# Fitting an antibody to the helices of a UPF0291 protein

The target, UPF0291 protein BN818_00916 from Bacillota, presents helices on which greasy side chains lie among lysines, arginines and asparagines. An antibody Fv must cover the nonpolar patches without burying polar groups that have no partner.

Target sequence: MEKEKINRINELAKKKKSQGLTEAEQAEQNRLRQEYISEFKASLTGQLDNMVIEKPDGTKINVKNLKKKNN

Starting Fv: VH: EVQLVESGGGLVQPGRSLRLSCAASGFTFSDDSMHWVRQAPGKGLEWVSGIFLDGSLKGYADSVKGRFTISRDNAKNSLYLQMNSLRAEDTALYYCAKIDLGDYPNGGGMDVWGQGTMVTVSS VL: DIQMTQSPSSVSASVGDRVTITCRATQGIGYYFAWYQQKPGKAPKLLIYAAYLLESGVPSRFSGSGSGTDFTLTISSLQPEDFATYYCQQGARFPFTFGGGTKVEIK

Co-folded model of the target and the binder:
């Protein structure tokens, strides 16, 4: 997750504690939190779903497509 | 007050089993991943096991794989570590710790720790 | 597995000194990185999370920097209460791993 999103998540959490959030800010917090949780879970397993293999001719293949075929 | 309280440690012979418990209070237990970290006397910290907030993912240190099983009961706000086939090198103070995945997702940092429960494995 | 190499293993410094502790990961871990302080007989205490964010209640003389593989903890002006052992930790992939620790001694 990018540093800007990490900063924004923490900014929203601090604002929630001190002032509360607007409806739009609450929706933003929920979205960012879900994105963070999803990335954290994927990171924990070392998932290769977004990994790309570059062939000698320069073409790129997403590893998750290979994993589905090999299962 | 946010608290984690470990229990179930003791002195046991090699090859035997122990079950550690961690009672959680003061926070939404089901929002957090839970972890066991141990520290042998005079030594550094070693992560032992972790379990995701809904129990859907578990991890183990290589030194304990196949012998230890982590579990959680979100209805009881409790974390468990079943330790089978204990060895002398499992001797350590065992901490329960949590990672906040609620309001302050913290990049895998453990924000609350218990006091630890001592496990001594001696022949 | 991701190994965390922490250095130095110990440092002896005077009150008021700037102390820098480093930690290197064998693989990129982004910002899934934390620093802990541990005093004798006590559980570790989270100081820095997400590599650079200060945990609530931690004095502003502590700061963290880095991303990816190279991380630094800085104490800008060492205080007597900062005598402790400091640990780094990656929280990016199971198994989580800690550095070997840095014992900070006050002269």
């Amino acid at each position: 997750m990018e540093k800007e999103k990490i900063n924004r998540i923490n900014e929203l959490a601090k604002k929630k504690k001190s002032q509360g959030l607007t409806e739009a800010e609450q929706a933003e917090q929920n979205r960012l939190r879900q994105e963070y949780i999803s990335e954290f879970k994927a990171s924990l397993t070392g998932q290769l779903d977004n990994m790309v293999i570059e062939k000698p001719d320069g073409t790129k293949i997403n590893v998750k497509n290979l994993k589905k075929k090999n299962n | 007050e946010v608290q984690l309280v470990e229990s179930g440690g003791g002195l046991v012979q090699p090859g035997r089993s122990l079950r550690l418990s961690c009672a959680a209070s003061g926070f939404t237990f089901s929002d957090d991943s839970m972890h066991w970290v141990r520290q042998a006397p005079g030594k550094g910290l070693e992560w032992v096991s972790g379990i995701f907030l809904d129990g859907s993912l578990k991890g183990y240190a290589d030194s304990v794989k196949g012998r230890f099983t982590i579990s959680r009961d979100n209805a009881k706000n409790s974390l468990y570590l079943q330790m089978n086939s204990l060895r002398a090198e499992d001797t350590a103070l065992y901490y329960c710790a949590k990672i906040d995945l609620g309001d302050y997702p913290n990049g895998g940092g453990m924000d609350v720790w218990g006091q630890g429960t001592m496990v001594t494995v001696s022949s | 597995d991701i190994q965390m190499t922490q250095s130095p293993s110990s440092v002896s410094a005077s009150v008021g000194d700037r102390v820098t502790i480093t930690c290197r990961a064998t693989q990129g871990i982004g910002y899934y990185f934390a620093w802990y302080q541990q005093k004798p007989g006590k559980a570790p205490k989270l100081l820095i999370y997400a590599a650079y964010l200060l945990e609530s209640g931690v004095p502003s003389r502590f700061s963290g920097s880095g991303s990816g593989t190279d991380f630094t903890l800085t104490i800008s002006s060492l205080q007597p209460e900062d005598f402790a052992t400091y640990y780094c930790q990656q929280g990016a992939r199971f198994p989580f791993t800690f550095g070997g620790g840095t014992k900070v001694e006050i002269k």

Nothing here was assayed: every structure and every effect on binding is a model's prediction. Each step edits the template, the best design so far. Numbering is sequential along each chain. Binder residues are marked heavy or light, and all others belong to the target.

## The hydrophobic face and first helix

Step 1 tries valine in place of heavy Phe52, glutamate in place of heavy Leu101 and glycine in place of light Tyr31. Predicted call: greatly reduces binding. No reliable pose emerges. In the template, the two heavy residues cover Phe40 and its neighbors while the tyrosine lies against Lys3 and Ile6, so lost nonpolar cover is a likely cause.

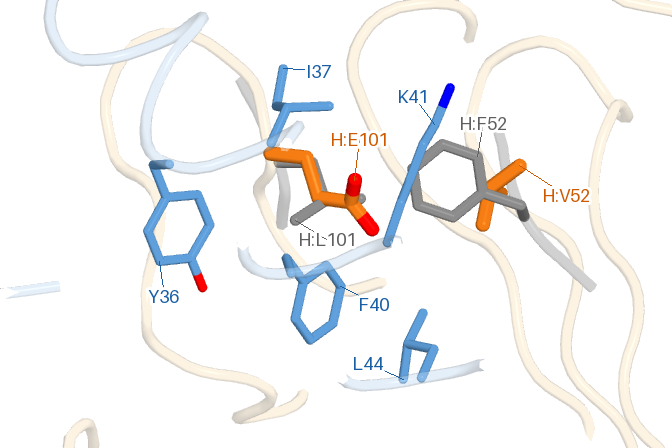
Glutamate at heavy 101 and valine at heavy 52 near Tyr36, Ile37 and Phe40, with old side chains gray, new ones orange and target residues blue. Dashes in these pictures mark polar contacts in a single prediction; the text follows the consensus of the predictions, so the two can differ.

Step 2, with glutamine in place of heavy Ser56, proline in place of heavy Ile99 and tryptophan in place of light Phe96, is probably a worse binder. The serine's hydrogen bond to Lys41 disappears, as does the isoleucine's faint contact with Phe40. The larger tryptophan keeps Phe40 but loses Leu44.

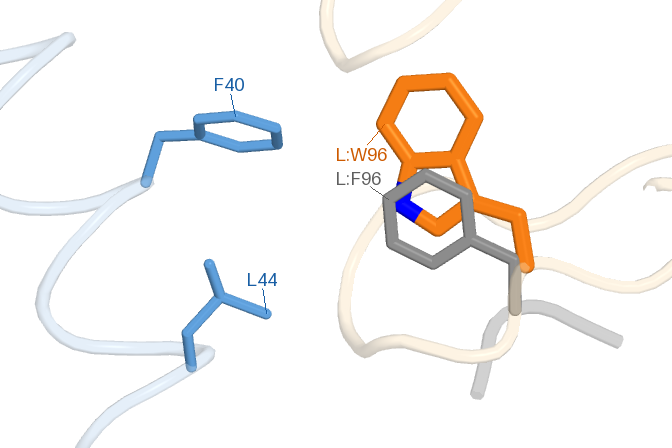
Tryptophan at light 96 with Phe40 and Leu44.

Step 3 sets alanine in place of heavy Leu101, proline in place of light Tyr52 and lysine in place of light Arg93. The computed effect is strongly unfavorable, and the pose is uncertain. Alanine is probably too short to cover Tyr36 and Phe40, and proline cannot reproduce the tyrosine's hydrogen bond to Asn7. The arginine's contact is with Gly46.

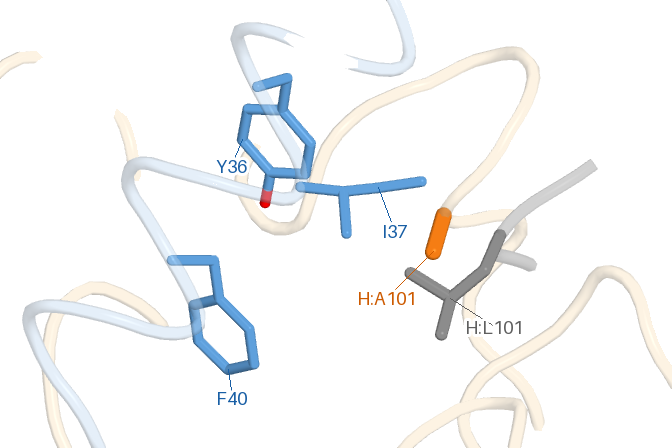
Alanine at heavy 101 with Tyr36, Ile37 and Phe40.

With phenylalanine in place of heavy Leu53 and asparagine in place of light Tyr52, step 4 is a weaker predicted binder than the template. Its pose is unresolved. The leucine only grazes Ile37, whereas the tyrosine rests on Lys3 and bonds to Asn7, a double role that asparagine may be too small to fill.

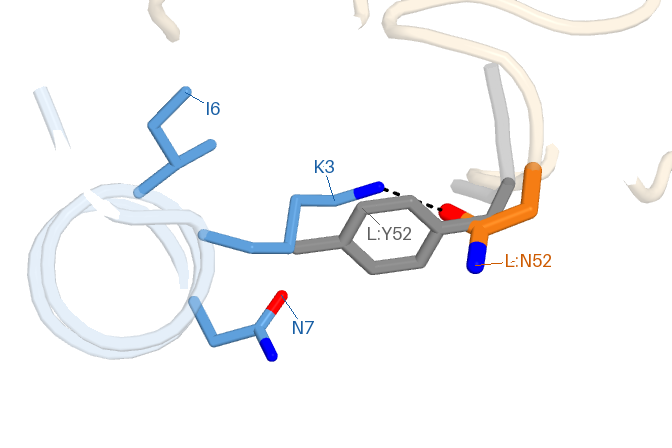
Asparagine at light 52 with Lys3, Ile6 and Asn7.

In step 5, the form with tyrosine in place of light Leu53 and methionine in place of light Phe94 is expected to grip less tightly. The leucine skims Ile6, Asn7 and Asn10, and the phenylalanine meets Leu44. Without a dependable new pose, the cause stays open.

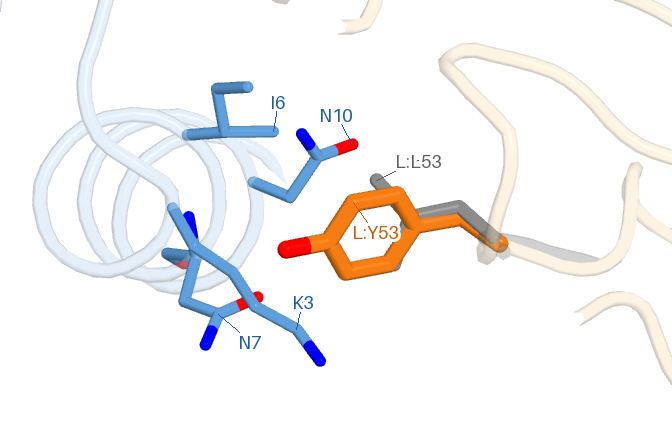
Tyrosine at light 53, laid onto the template's pose, near Lys3, Ile6, Asn7 and Asn10.

## The edges of the site

Step 6 tries threonine in place of light Tyr49 and glutamine in place of light Phe94. Predicted call: enhances binding. Framework position 49 gives up its hydrogen bond to Asn10. In light CDR3, glutamine still touches Leu44 and hydrogen-bonds to its backbone, while the main-chain pairing moves from Leu44 to Ser43. Exposed backbone near a helix end may welcome such partners. Heavy Ser33 also gains Phe40, and both edits enter the template.

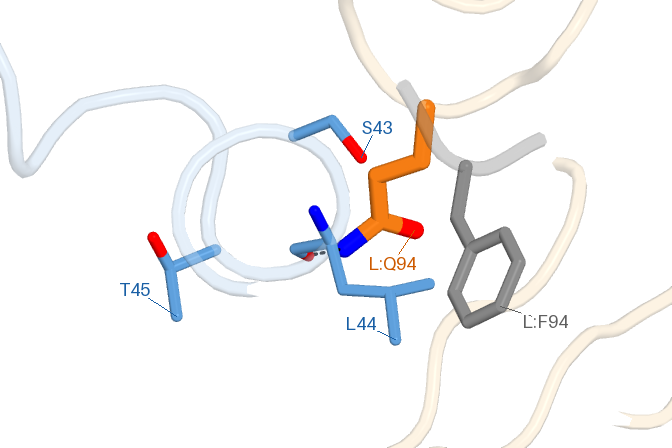
Glutamine at light 94 with Ser43, Leu44 and Thr45.

Step 7, with glutamate in place of heavy Asp31 and threonine in place of heavy Ile99, is probably a worse binder. The salt bridge to Arg33 vanishes although the charge is conserved. Threonine, smaller and more polar, only brushes the Phe40 ring that isoleucine now rests against.

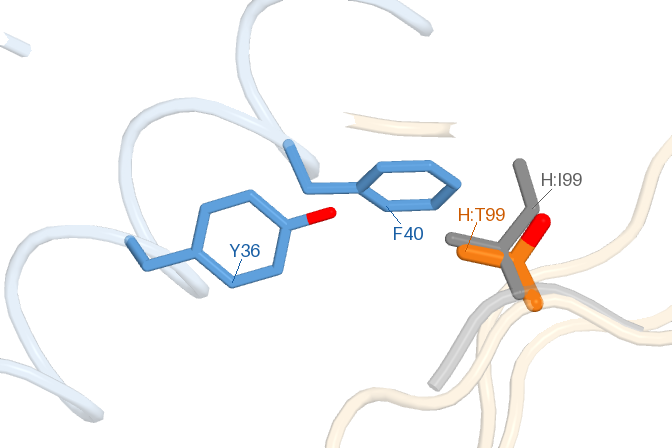
Threonine at heavy 99 with Tyr36 and Phe40.

Step 8 sets serine in place of heavy Tyr104 and alanine in place of light Gln94. The computed effect is favorable, and both edits are kept. Serine loses the tyrosine's bond to Asn10 and most of its contact with Ala13. Alanine drops the side-chain hydrogen bond but retains the Ser43 backbone pairing and Leu44 contact, suggesting that a small residue suffices. These contacts do not explain the gain.

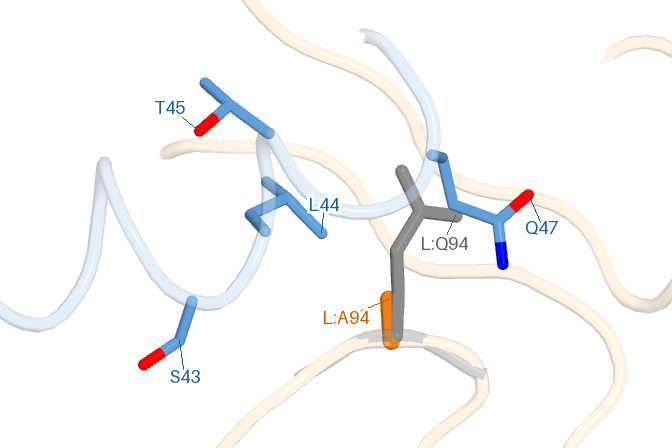
Alanine at light 94 with Ser43, Leu44, Thr45 and Gln47.

With phenylalanine in place of light Tyr31 and threonine in place of light Tyr52, step 9 is a far weaker predicted binder. Phenylalanine holds Lys3 but loses Ile6. Threonine hydrogen-bonds to Lys3 but abandons Asn7, so the hold on the first helix appears to shrink.

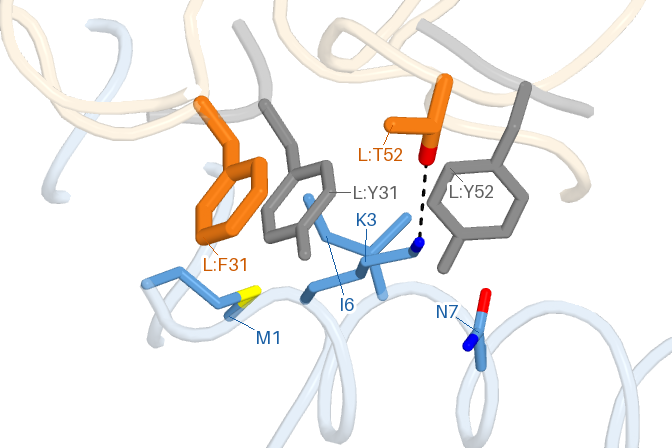
Phenylalanine at light 31 and threonine at light 52 with Met1, Lys3, Ile6 and Asn7.

## Heavy CDR3 and its surroundings

In step 10, the form with arginine in place of heavy Asp31 and aspartate in place of heavy Asn106 is expected to grip about as tightly, and the template stands. Position 31, now only marginally in contact, brings a like charge near Arg33. The new aspartate reaches Ile9 and bonds to Asn10, while heavy Gly107 loses its bond to Tyr36. Gains and losses may cancel.

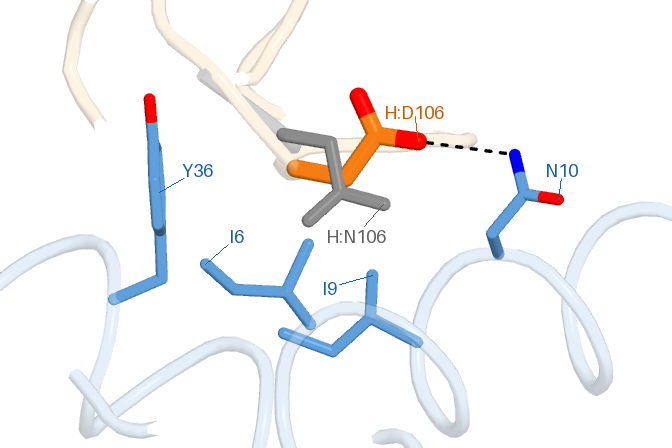
Aspartate at heavy 106 with Ile6, Ile9, Asn10 and Tyr36.

Step 11 tries leucine in place of heavy Pro105, threonine in place of heavy Asn106 and isoleucine in place of heavy Gly107. Predicted call: enhances binding. Leucine keeps the proline's contacts with Ile9, Arg33 and Tyr36, and threonine stays peripheral. Isoleucine trades a backbone hydrogen bond for nonpolar contact with Ile6 and Tyr36. Better burial of this patch plausibly outweighs that bond and two others lost nearby. All three edits carry forward.

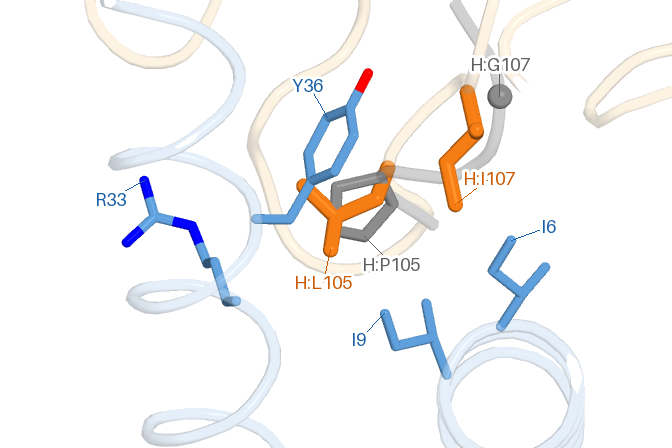
Leucine at heavy 105 and isoleucine at heavy 107 with Ile6, Ile9, Arg33 and Tyr36.

Step 12, with glutamate in place of heavy Leu105 and methionine in place of light Tyr32, is probably a worse binder. Glutamate leaves the Ile9 and Tyr36 patch for a salt bridge with Lys17. Methionine loses the tyrosine's contact with Tyr36 and its hydrogen bonds to Glu39 and the Met1 backbone. The new ion pair apparently cannot repay these losses.

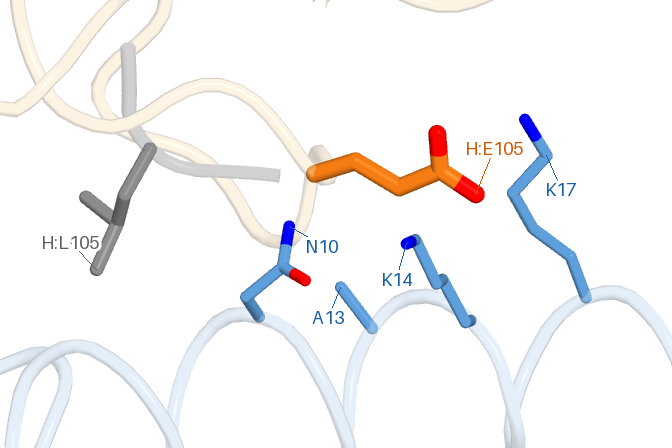
Glutamate at heavy 105, with the old binder laid onto the new pose, near Asn10, Ala13, Lys14 and Lys17.

## The Phe40 patch and the charged rim

Step 13 sets threonine in place of heavy Asp31, tryptophan in place of heavy Phe52 and aspartate in place of heavy Gly59. The computed effect is unfavorable. Tryptophan adds Leu44 to the phenylalanine's contacts with Ile37, Phe40 and Lys41, and threonine loses a faint contact with Arg33. Aspartate, like the glycine, only skims Leu44, perhaps leaving its charge unpaired, but the contacts give no clear cause.

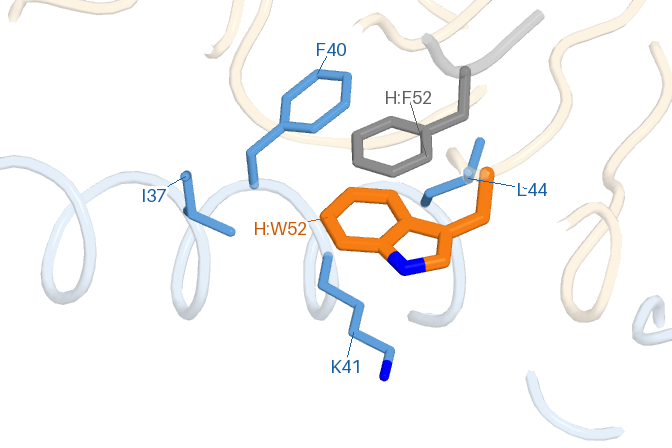
Tryptophan at heavy 52 with Ile37, Phe40, Lys41 and Leu44.

With methionine in place of heavy Ser33 and leucine in place of light Tyr52, step 14 is a much weaker predicted binder. Methionine still meets Phe40, but heavy Leu101 loses that ring, possibly through crowding. The light-chain leucine keeps Lys3 and has no hydroxyl to offer Asn7.

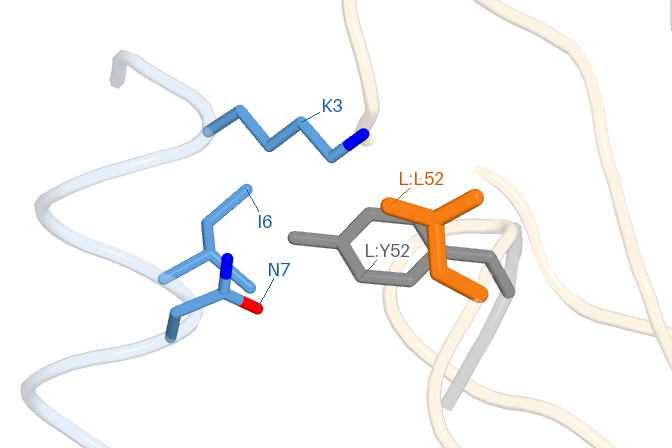
Leucine at light 52 with Lys3, Ile6 and Asn7.

In step 15, the form with asparagine in place of heavy Asp103, valine in place of heavy Leu105 and tyrosine in place of light Leu53 is expected to grip far less tightly. Valine and tyrosine keep their predecessors' partners. Neutral asparagine forfeits the salt bridge to Lys16, the most visible loss, though that edit is not tested alone.

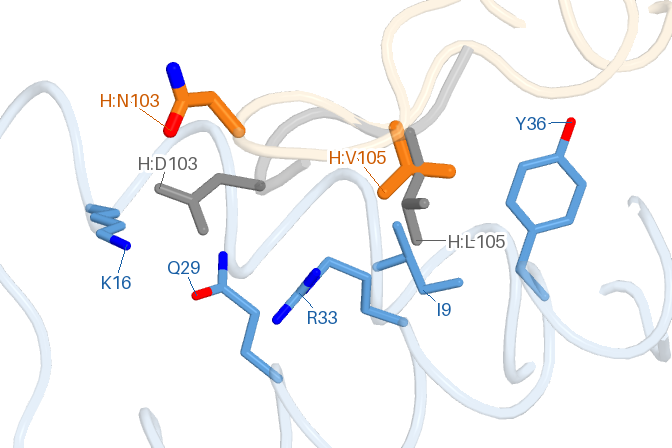
Valine at heavy 105 and asparagine at heavy 103 with Ile9, Lys16, Gln29, Arg33 and Tyr36.

Step 16 tries isoleucine in place of heavy Leu101 and arginine in place of heavy Ile107. Predicted call: greatly reduces binding. Position 101 keeps Ile37 and Phe40 but loses Tyr36 and its backbone bond to Arg33, hinting that branching matters. Arginine gives up Ile6 and Tyr36, a patch poorly suited to charge.

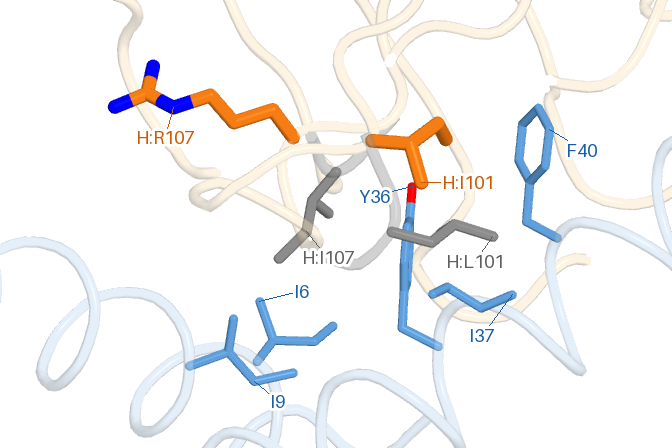
Isoleucine at heavy 101 and arginine at heavy 107 with Ile6, Ile9, Tyr36, Ile37 and Phe40.

Step 17, with aspartate in place of heavy Gly102 and glutamate in place of light Leu53, is probably a much worse binder. Aspartate turns a faint contact with Arg33 into a salt bridge. Glutamate keeps Asn10 and pairs with Lys14, while light Ala92 loses its bond to Ser43. The contacts hardly explain the drop, though desolvating two carboxylates may be costly.

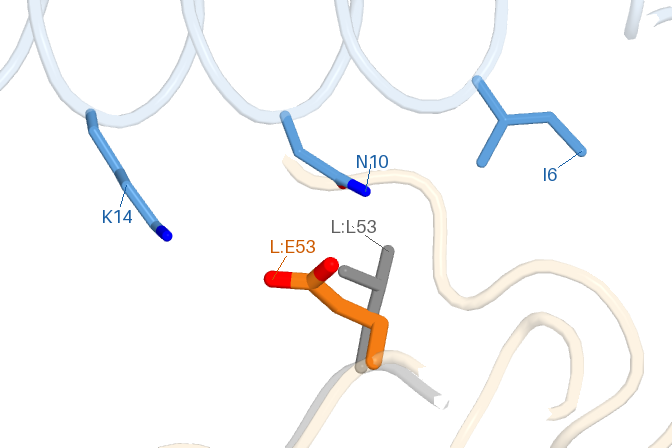
Glutamate at light 53 with Ile6, Asn10 and Lys14.

## What the target wants

The best design comes from step 11, with a confidently modelled interface and far better predicted binding than the start. It carries heavy Ser104, Leu105, Thr106 and Ile107, and light Thr49 and Ala94.

Final Fv: VH: EVQLVESGGGLVQPGRSLRLSCAASGFTFSDDSMHWVRQAPGKGLEWVSGIFLDGSLKGYADSVKGRFTISRDNAKNSLYLQMNSLRAEDTALYYCAKIDLGDSLTIGGMDVWGQGTMVTVSS VL: DIQMTQSPSSVSASVGDRVTITCRATQGIGYYFAWYQQKPGKAPKLLITAAYLLESGVPSRFSGSGSGTDFTLTISSLQPEDFATYYCQQGARAPFTFGGGTKVEIK

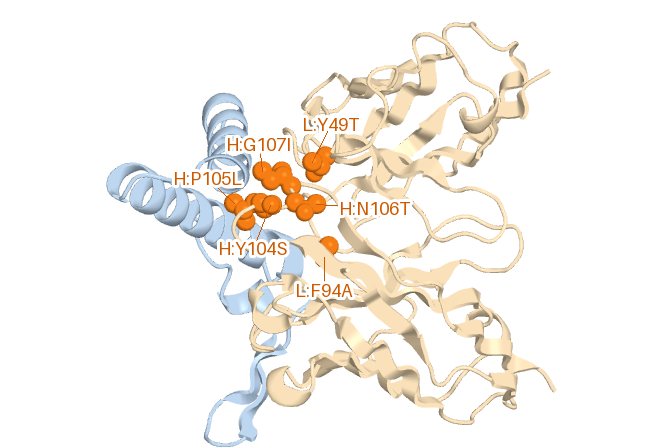
The final complex, with the target pale blue, the binder pale orange and side chains changed from the start as orange spheres.

Because edits always come in groups, each preference is an inference. The predictions favor nonpolar cover of Ile6, Ile9, Tyr36, Ile37 and Phe40, supplied by heavy Phe52, Ile99, Leu101, Leu105 and Ile107. They favor tyrosines at light 31, 32 and 52, combining ring contacts with hydrogen bonds to Met1, Glu39 and Asn7. Heavy Asp103 supplies a negative charge for Lys16, and alanine is enough at light 94, where the backbone pairs with Ser43.

They disfavor replacing heavy Leu101 or light Tyr52, putting charge on the hydrophobic patches, and giving up nonpolar side chains for extra salt bridges.